Designing a minibinder against a FAS1-like dehydratase domain

The starting design is a 67-residue minibinder that lays one strand and one helix against its target, a FAS1-like dehydratase domain-containing protein from Bacillaceae. All structures and binding effects here are computed, not measured, and may be mistaken.

Target sequence: MKKEFTHNYESVEIERGKIKSFAKVLDLKNPIYYDKEEAMRLGYRNVVAPPTFPTAIDFSNDNDFYQMFNRLHLHPEKVLHGEQSYEYLEPICAGDTITGTVTLERIDEKRNMKFYYFKTIYRNQFNQISVISMTTLIQIP

Starting design: MVIRFRSESEDEDVLELEEGDLRVTVRRDRSRPGLFNFTFSIPFDRRSLLRLIRLVHKAIEELRARQ

Co-folded model of the target and the binder:
Amino acid sequence: MKKEFTHNYESVEIERGKIKSFAKVLDLKNPIYYDKEEAMRLGYRNVVAPPTFPTAIDFSNDNDFYQMFNRLHLHPEKVLHGEQSYEYLEPICAGDTITGTVTLERIDEKRNMKFYYFKTIYRNQFNQISVISMTTLIQIP
Amino acid sequence: MVIRFRSESEDEDVLELEEGDLRVTVRRDRSRPGLFNFTFSIPFDRRSLLRLIRLVHKAIEELRARQ
């Protein structure tokens, strides 16, 4: 049986400093993550968030992805991360305001494990979808 | 880091990445070039996430470079 519910993140203004810090932790070299002039020469509004930056948005404050665990009564120590997809539709740049919406789309039971399928849609200040993410979490016994 | 690439079909690329005990498989349908599908099995905690993000970013770079 499907369980569906939605959680909306607080909106986040994407700071250049956070993009830089995220990129440095990952040792990313492309100047579009650091140099505004280079990013703008390539047609971006500002320095660009790396493809994996939505994970930083997911955990940016107390109102993060872990709120889904409380709603579902999940035990974090018994949860595996099994699948992830990203669809990149619009760039996320410094100065953007991003709102994320997490929806629990489906729960499956297989081999005494519960598979939770989350869809997260990230929208910018122009109400365009920037990224669609699908996350599969697996509750083990 | 070990990286293995194959074309699974006319429209699908598969890349497998290994680093230590972490193995990540990414699939990309060429008809939807902005969409990347990753499979793996890791705990859902902050340290594991950082390891995963590095491999995910590398996978996207590799696939984008191969068209």
């Amino acid at each position: 049986m499907k369980k569906e519910f939605t959680h909306n993140y607080e909106s986040v203004e994407i700071e250049r400093g956070k993009i830089k810090s995220f990129a440095k932790v990952l040792d990313l070299k492309n100047p579009i993550y650091y140099d505004k002039e280079e990013a703008m020469r390539l047609g971006y509004r500002n320095v660009v968030a790396p493809p994996t930056f939505p994970t930083a948005i997911d955990f940016s404050n107390d109102n993060d992805f872990y709120q889904m665990f409380n709603r579902l009564h999940l035990h974090p120590e018994k949860v595996l991360h099994g699948e992830q997809s990203y669809e990149y539709l619009e760039p996320i740049c410094a100065g953007d305001t991003i709102t994320g919406t997490v929806t629990l789309e489906r729960i499956d039971e297989k081999r005494n494990m519960k598979f939770y399928y989350f869809k997260t849609i990230y929208r910018n200040q122009f109400n365009q979808i920037s990224v669609i993410s699908m996350t599969t979490l697996i509750q083990i016994p | 880091m070990v990286i293995r690439f194959r074309s699974e079909s006319e429209d699908e690329d598969v890349l497998e990445l290994e680093e230590g005990d972490l193995r990540v498989t990414v699939r990309r349908d060429r008809s939807r070039p902005g969409l990347f599908n990753f499979t793996f099995s890791i705990p859902f905690d902050r340290r594991s996430l950082l390891r995963l993000i590095r491999l995910v970013h590398k996978a996207i770079e590799e696939l984008r470079a191969r068209q």

The binder's fourth strand and its flanking loops run along a target strand. Binder residues Gly34, Phe36, Phe38, Phe40, Ile42 and Phe44 make backbone hydrogen bonds with target Tyr88, Tyr86, Gln84, Gly82, His81 and Val79, respectively. The binder's helix rests on a neighbouring surface that includes target Leu26, Pro51, Thr52 and Thr55. Each step edits binder residues in the parent sequence, meaning the best design so far, and is compared with it.

The first step, F40L, comes out far behind in the prediction. The ring of Phe40 covers target His81, Gly82, Glu83 and Gln84, whereas leucine keeps the backbone bond to Gly82 but rests only against His81. Glycine leaves a strand's backbone exposed, and a flat ring probably covers it better than a branched side chain.

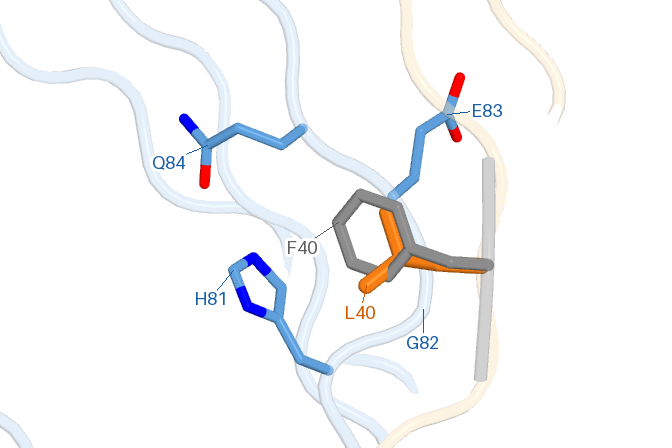
F40L beside target His81, Gly82, Glu83 and Gln84, with the old side chain gray, the new one orange and target residues blue. Dashes in these pictures mark polar contacts in a single prediction; the text follows the consensus of the predictions, so the two can differ.

With F40S, the modelled interface deteriorates sharply. Serine keeps the backbone bond and adds a hydrogen bond to target His81, but gives up the ring's packing. A small polar group appears to be a poor exchange for that coverage.

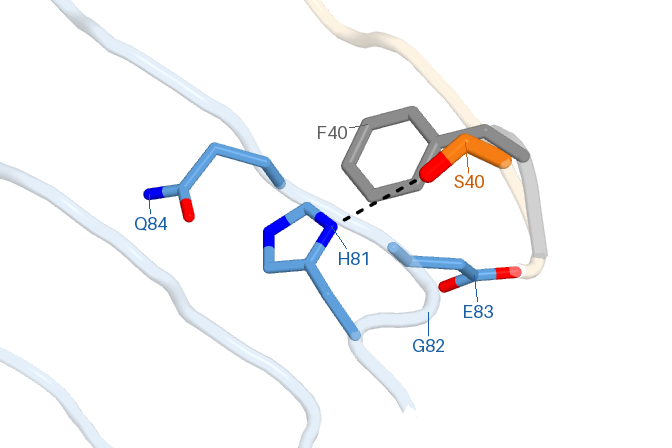
F40S with target His81, Gly82, Glu83 and Gln84.

G34F+L35Y+R54F+R64Y falls far behind in the prediction. Binder Phe34 gains contact with target Tyr88, and Tyr35 with Ser85. Phe54 trades a hydrogen bond to the backbone of target Val25 for contact with Leu26, while Tyr64 finds no lasting partner. The contacts do not explain so large a setback.

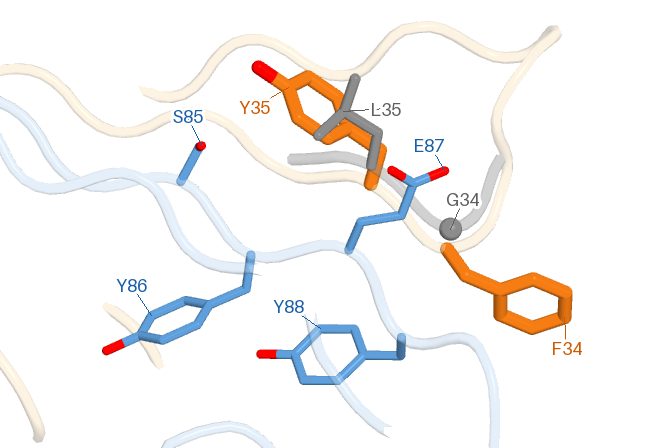
G34F and L35Y near target Ser85, Tyr86, Glu87 and Tyr88.

F36Y+S41T+I42L+F44E makes the modelled interface much worse. Binder Phe44 sits among target Phe59, Phe65, Phe69, Val79, His81 and Leu137, and glutamate holds none of these contacts. Backbone bonds also vanish at binder positions 40, 42 and 44, although Leu42 reaches target Phe59 and Tyr36 behaves like its predecessor. A charge facing a hydrophobic pocket is a plausible cause, but the edits are not tested separately.

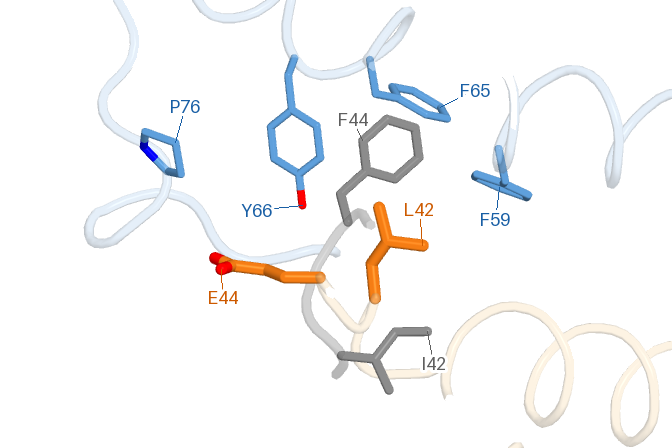
F44E and I42L near target Phe59, Phe65, Tyr66 and Pro76, with the old binder laid onto the new pose.

N37H comes out ahead in the prediction. Asparagine only grazes target Gln84 and Ser85, while histidine settles against Ser85. Its ring probably supplies more surface while staying polar enough for this neighbour. The edit joins the parent sequence.

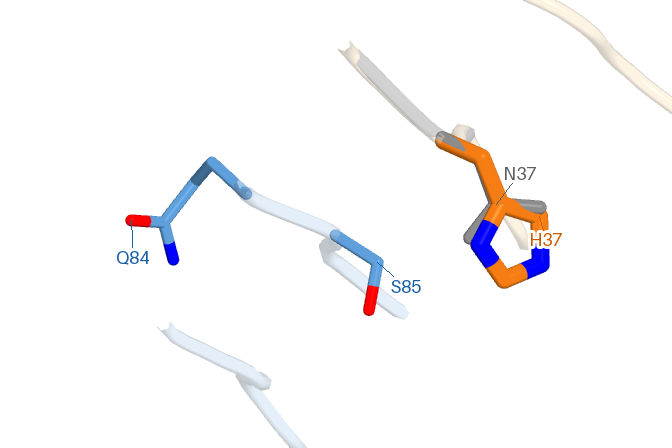
N37H beside target Gln84 and Ser85.

With G34N+L35I+S41L+I53L, the modelled interface improves. Binder Asn34 adds a hydrogen bond to the backbone of target Tyr88, and Ile35 keeps the contact with Glu87. Leu41 rests against target Leu80, which serine merely brushed. Leu53 retains target Leu26, Thr52 and Thr55 and also reaches Phe22, while binder Phe44 loses touch with Phe65 and His81. The added hydrophobic contacts and hydrogen bond may all contribute. These edits are carried forward together with N37H.

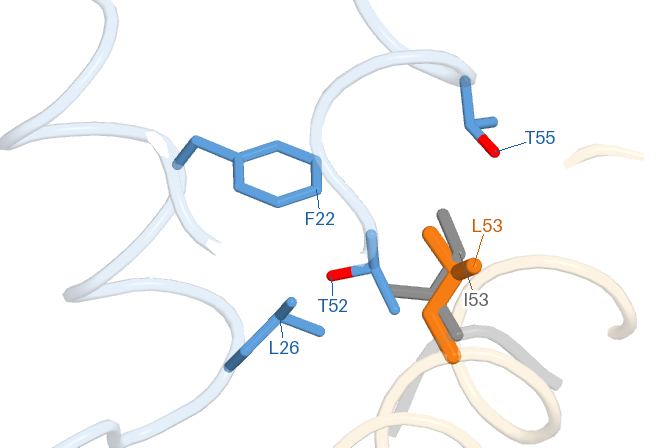
I53L among target Phe22, Leu26, Thr52 and Thr55.

H37R+F38Y+L41A+L52G comes out far behind in the prediction. Binder Arg37 still meets target Ser85 and Tyr38 adds Tyr86, but Ala41 no longer reaches Leu80, and binder Phe40 loses its packing against Gly82 and Glu83. Leu52 had little target contact, yet glycine in its place could weaken the binder's helix.

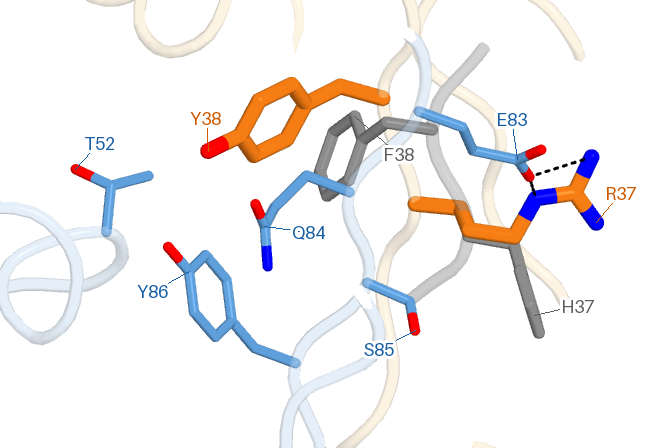
F38Y and H37R with target Thr52, Glu83, Gln84, Ser85 and Tyr86.

Under F40E, the modelled interface deteriorates. Like serine, glutamate forms a hydrogen bond to target His81 and keeps the backbone bond to Gly82. The ring's broad contact is again missing, which likely outweighs the new bond.

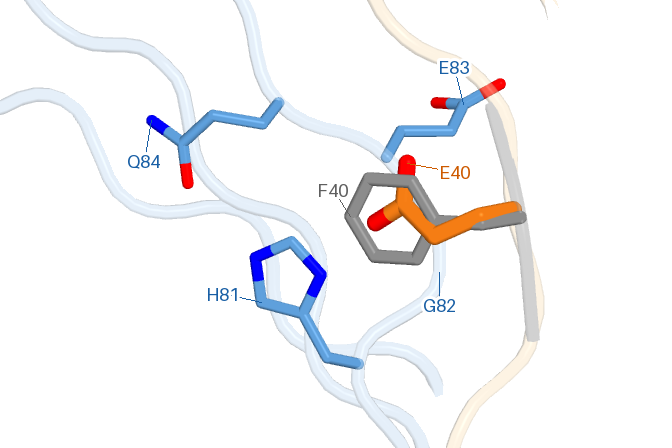
F40E with target His81, Gly82, Glu83 and Gln84.

F40Q also finishes behind the parent sequence in the prediction. Glutamine touches target Gly82 and adds a hydrogen bond to its backbone, but leaves His81, Glu83 and Gln84 uncovered. Nonpolar, polar and charged replacements all fall short here, which points to the ring's size and shape.

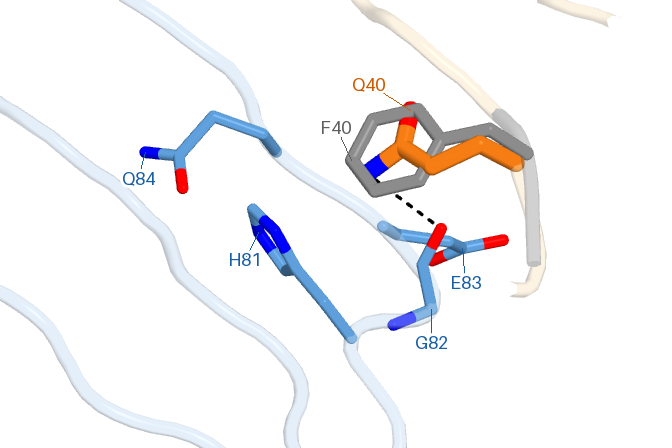
F40Q with target His81, Gly82, Glu83 and Gln84.

F38M+L41F+L53F+V56K brings a large deterioration in the modelled interface. Binder Met38 adds target Tyr86, Phe41 adds Ile138, and Lys56 forms hydrogen bonds with His81 and Gln84. Phe53, however, keeps only target Thr55, losing Phe22, Leu26 and Thr52. The bulkier ring may fit poorly under the helix, and lysine may be costly to bury, despite the new contacts.

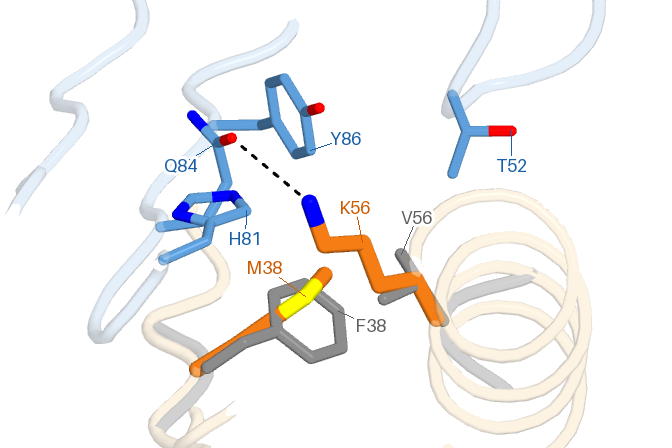
F38M and V56K with target Thr52, His81, Gln84 and Tyr86.

F40Y+I42K+F44A+I60E lands far behind in the prediction. Binder Tyr40 keeps much of the ring's coverage and Lys42 stays against target His81. Ala44 retains Val79 but cannot reach Phe59, Phe69 or Leu137, and Glu60 gains a hydrogen bond to Tyr88 while losing Pro51. Lost hydrophobic packing at positions 44 and 60 is a likely reason.

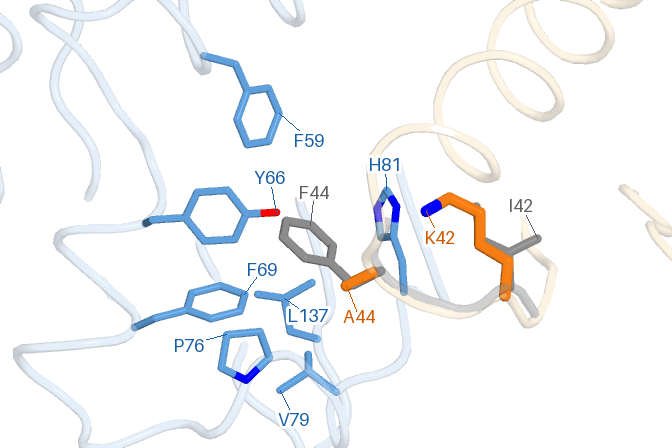
F44A and I42K with target Phe59, Tyr66, Phe69, Pro76, Val79, His81 and Leu137.

With I60N, the modelled interface deteriorates. Isoleucine bridges target Pro51 and Tyr88, and asparagine holds neither. Further along the helix, binder Leu53 loses target Phe22, Val56 loses Thr52 and His57 loses Tyr33. This suggests that a hydrophobic side chain at position 60 helps seat the helix.

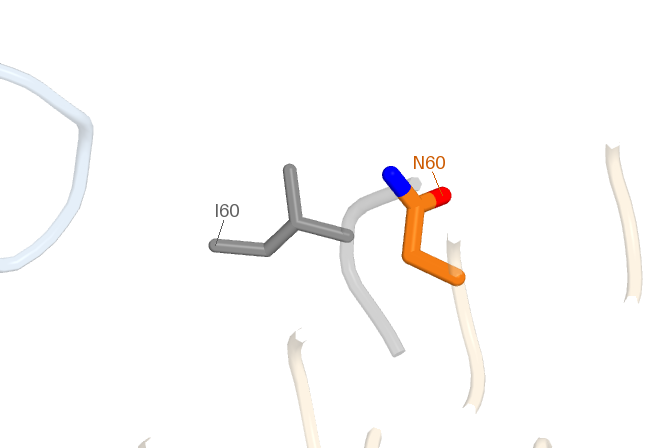
I60N, with the old binder laid onto the new pose and no target residue near enough to draw.

I42V comes out about level in the prediction, and the parent sequence stays as it is. Valine keeps the backbone bond to target His81 but loses the side-chain contact, while binder Phe44 picks up contact with His81. The extra carbon of isoleucine seems to matter little.

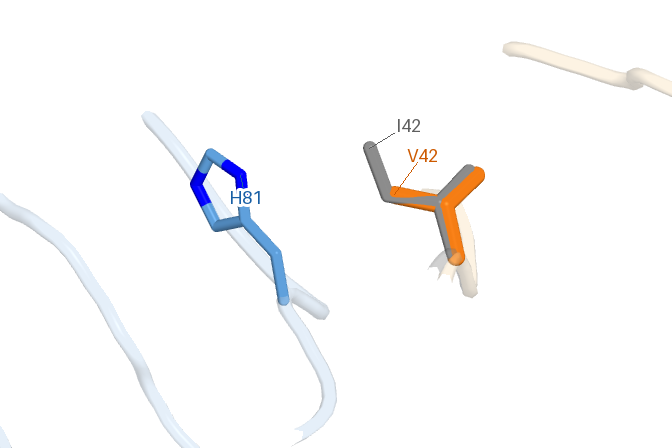
I42V beside target His81.

F38M+F40Y+L41F+F44L comes out behind in the prediction. Binder Met38 and Phe41 again add target Tyr86 and Ile138, and Tyr40 forms a hydrogen bond to His81 but leaves Glu83. Leu44 touches target Phe69, Val79 and His81, yet loses Phe59, Leu137 and the backbone bond to Val79. Incomplete filling of the pocket may contribute.

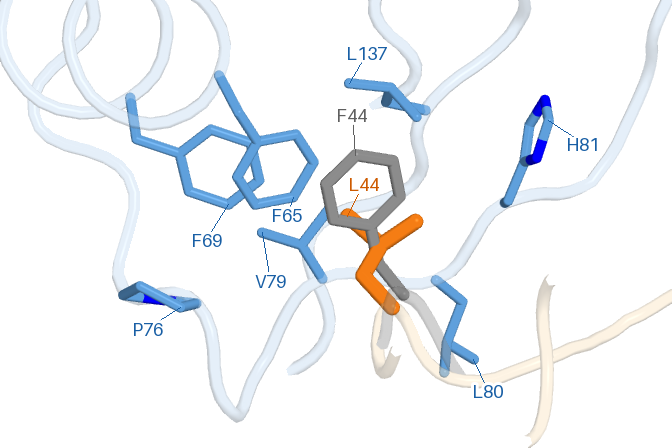
F44L among target Phe65, Phe69, Pro76, Val79, Leu80, His81 and Leu137.

N34F+H37D+I42L+H57W sets the modelled interface back a long way. Binder Phe34 lacks the extra hydrogen bond to target Tyr88, and Asp37 swaps packing against Ser85 for a hydrogen bond. Leu42 keeps only its backbone bond to His81, and Trp57 holds Leu28 and Pro51 but loses Tyr33. Aspartate near target Glu83 and Glu87 could also be repelled, but no single edit can be blamed.

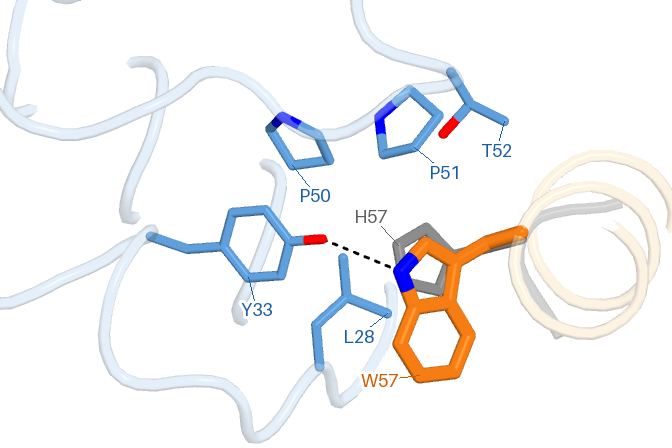
H57W with target Leu28, Tyr33, Pro50, Pro51 and Thr52.

F38M+F40Q+F44Y+I60M ends up behind in the prediction. Binder Tyr44 reaches target Phe65, Phe69, Val79, His81 and Leu137 but not Phe59. Met60 preserves the contacts of isoleucine, and Met38 adds target Tyr86. F40Q is unfavorable alone and may account for the result, so the other edits remain hard to judge.

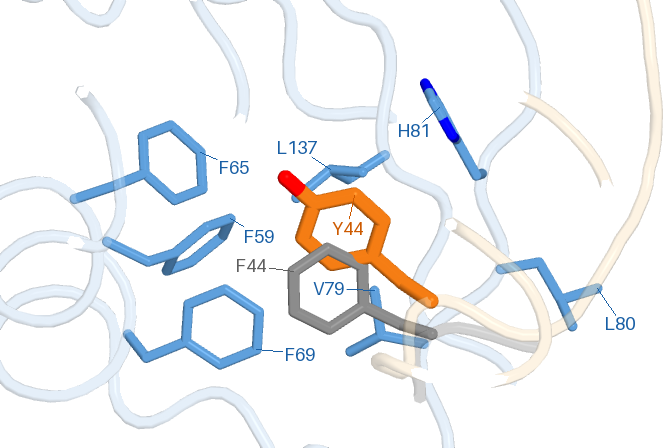
F44Y among target Phe59, Phe65, Phe69, Val79, Leu80, His81 and Leu137.

L50I leaves the modelled interface essentially unchanged and is not kept. Leucine only skims target Val25 and Leu26. Isoleucine makes firmer contact with Val25, and binder Arg54 gains Leu26, but these peripheral contacts appear to add little.

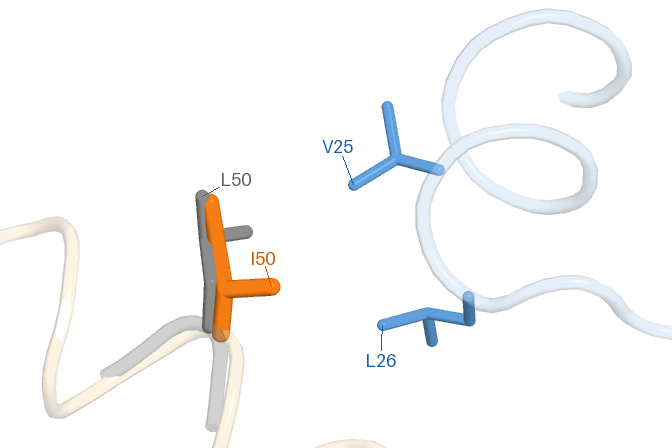
L50I beside target Val25 and Leu26.

The best design overall is the starting sequence with G34N+L35I+N37H+S41L+I53L. It comes out far ahead of the start in the prediction, and its interface is modelled with confidence.

Final design: MVIRFRSESEDEDVLELEEGDLRVTVRRDRSRPNIFHFTFLIPFDRRSLLRLLRLVHKAIEELRARQ

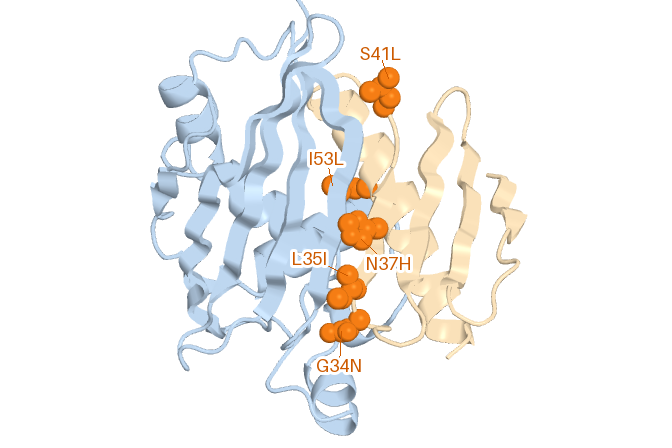
The final complex, with the target pale blue, the binder pale orange and side chains that differ from the start as orange spheres.

The predictions favor a binder that pairs its backbone with the target strand from Val79 to Tyr88 and holds a hydrophobic helix face alongside. The clearest preferences are phenylalanine at binder position 40, covering target His81 to Gln84, histidine over asparagine at 37, against Ser85, and a hydrophobic residue such as isoleucine at 60, between Pro51 and Tyr88. Combined edits suggest keeping phenylalanine at 44 for the pocket of target Phe59, Phe69, Val79 and Leu137. Leucines at 41 and 53, facing target Leu80 and the Phe22 and Leu26 patch, are favored as part of a group with Asn34 and Ile35. Binder positions 42 and 50 tolerate conservative swaps.

The predictions argue against trading hydrophobic coverage at 40 or 60 for polar groups and, less directly, against a small or charged residue at 44, a bulky ring at 53 or glycine in the helix. Extra contacts or hydrogen bonds do not in themselves make a better modelled interface, especially when they come at the cost of this packing.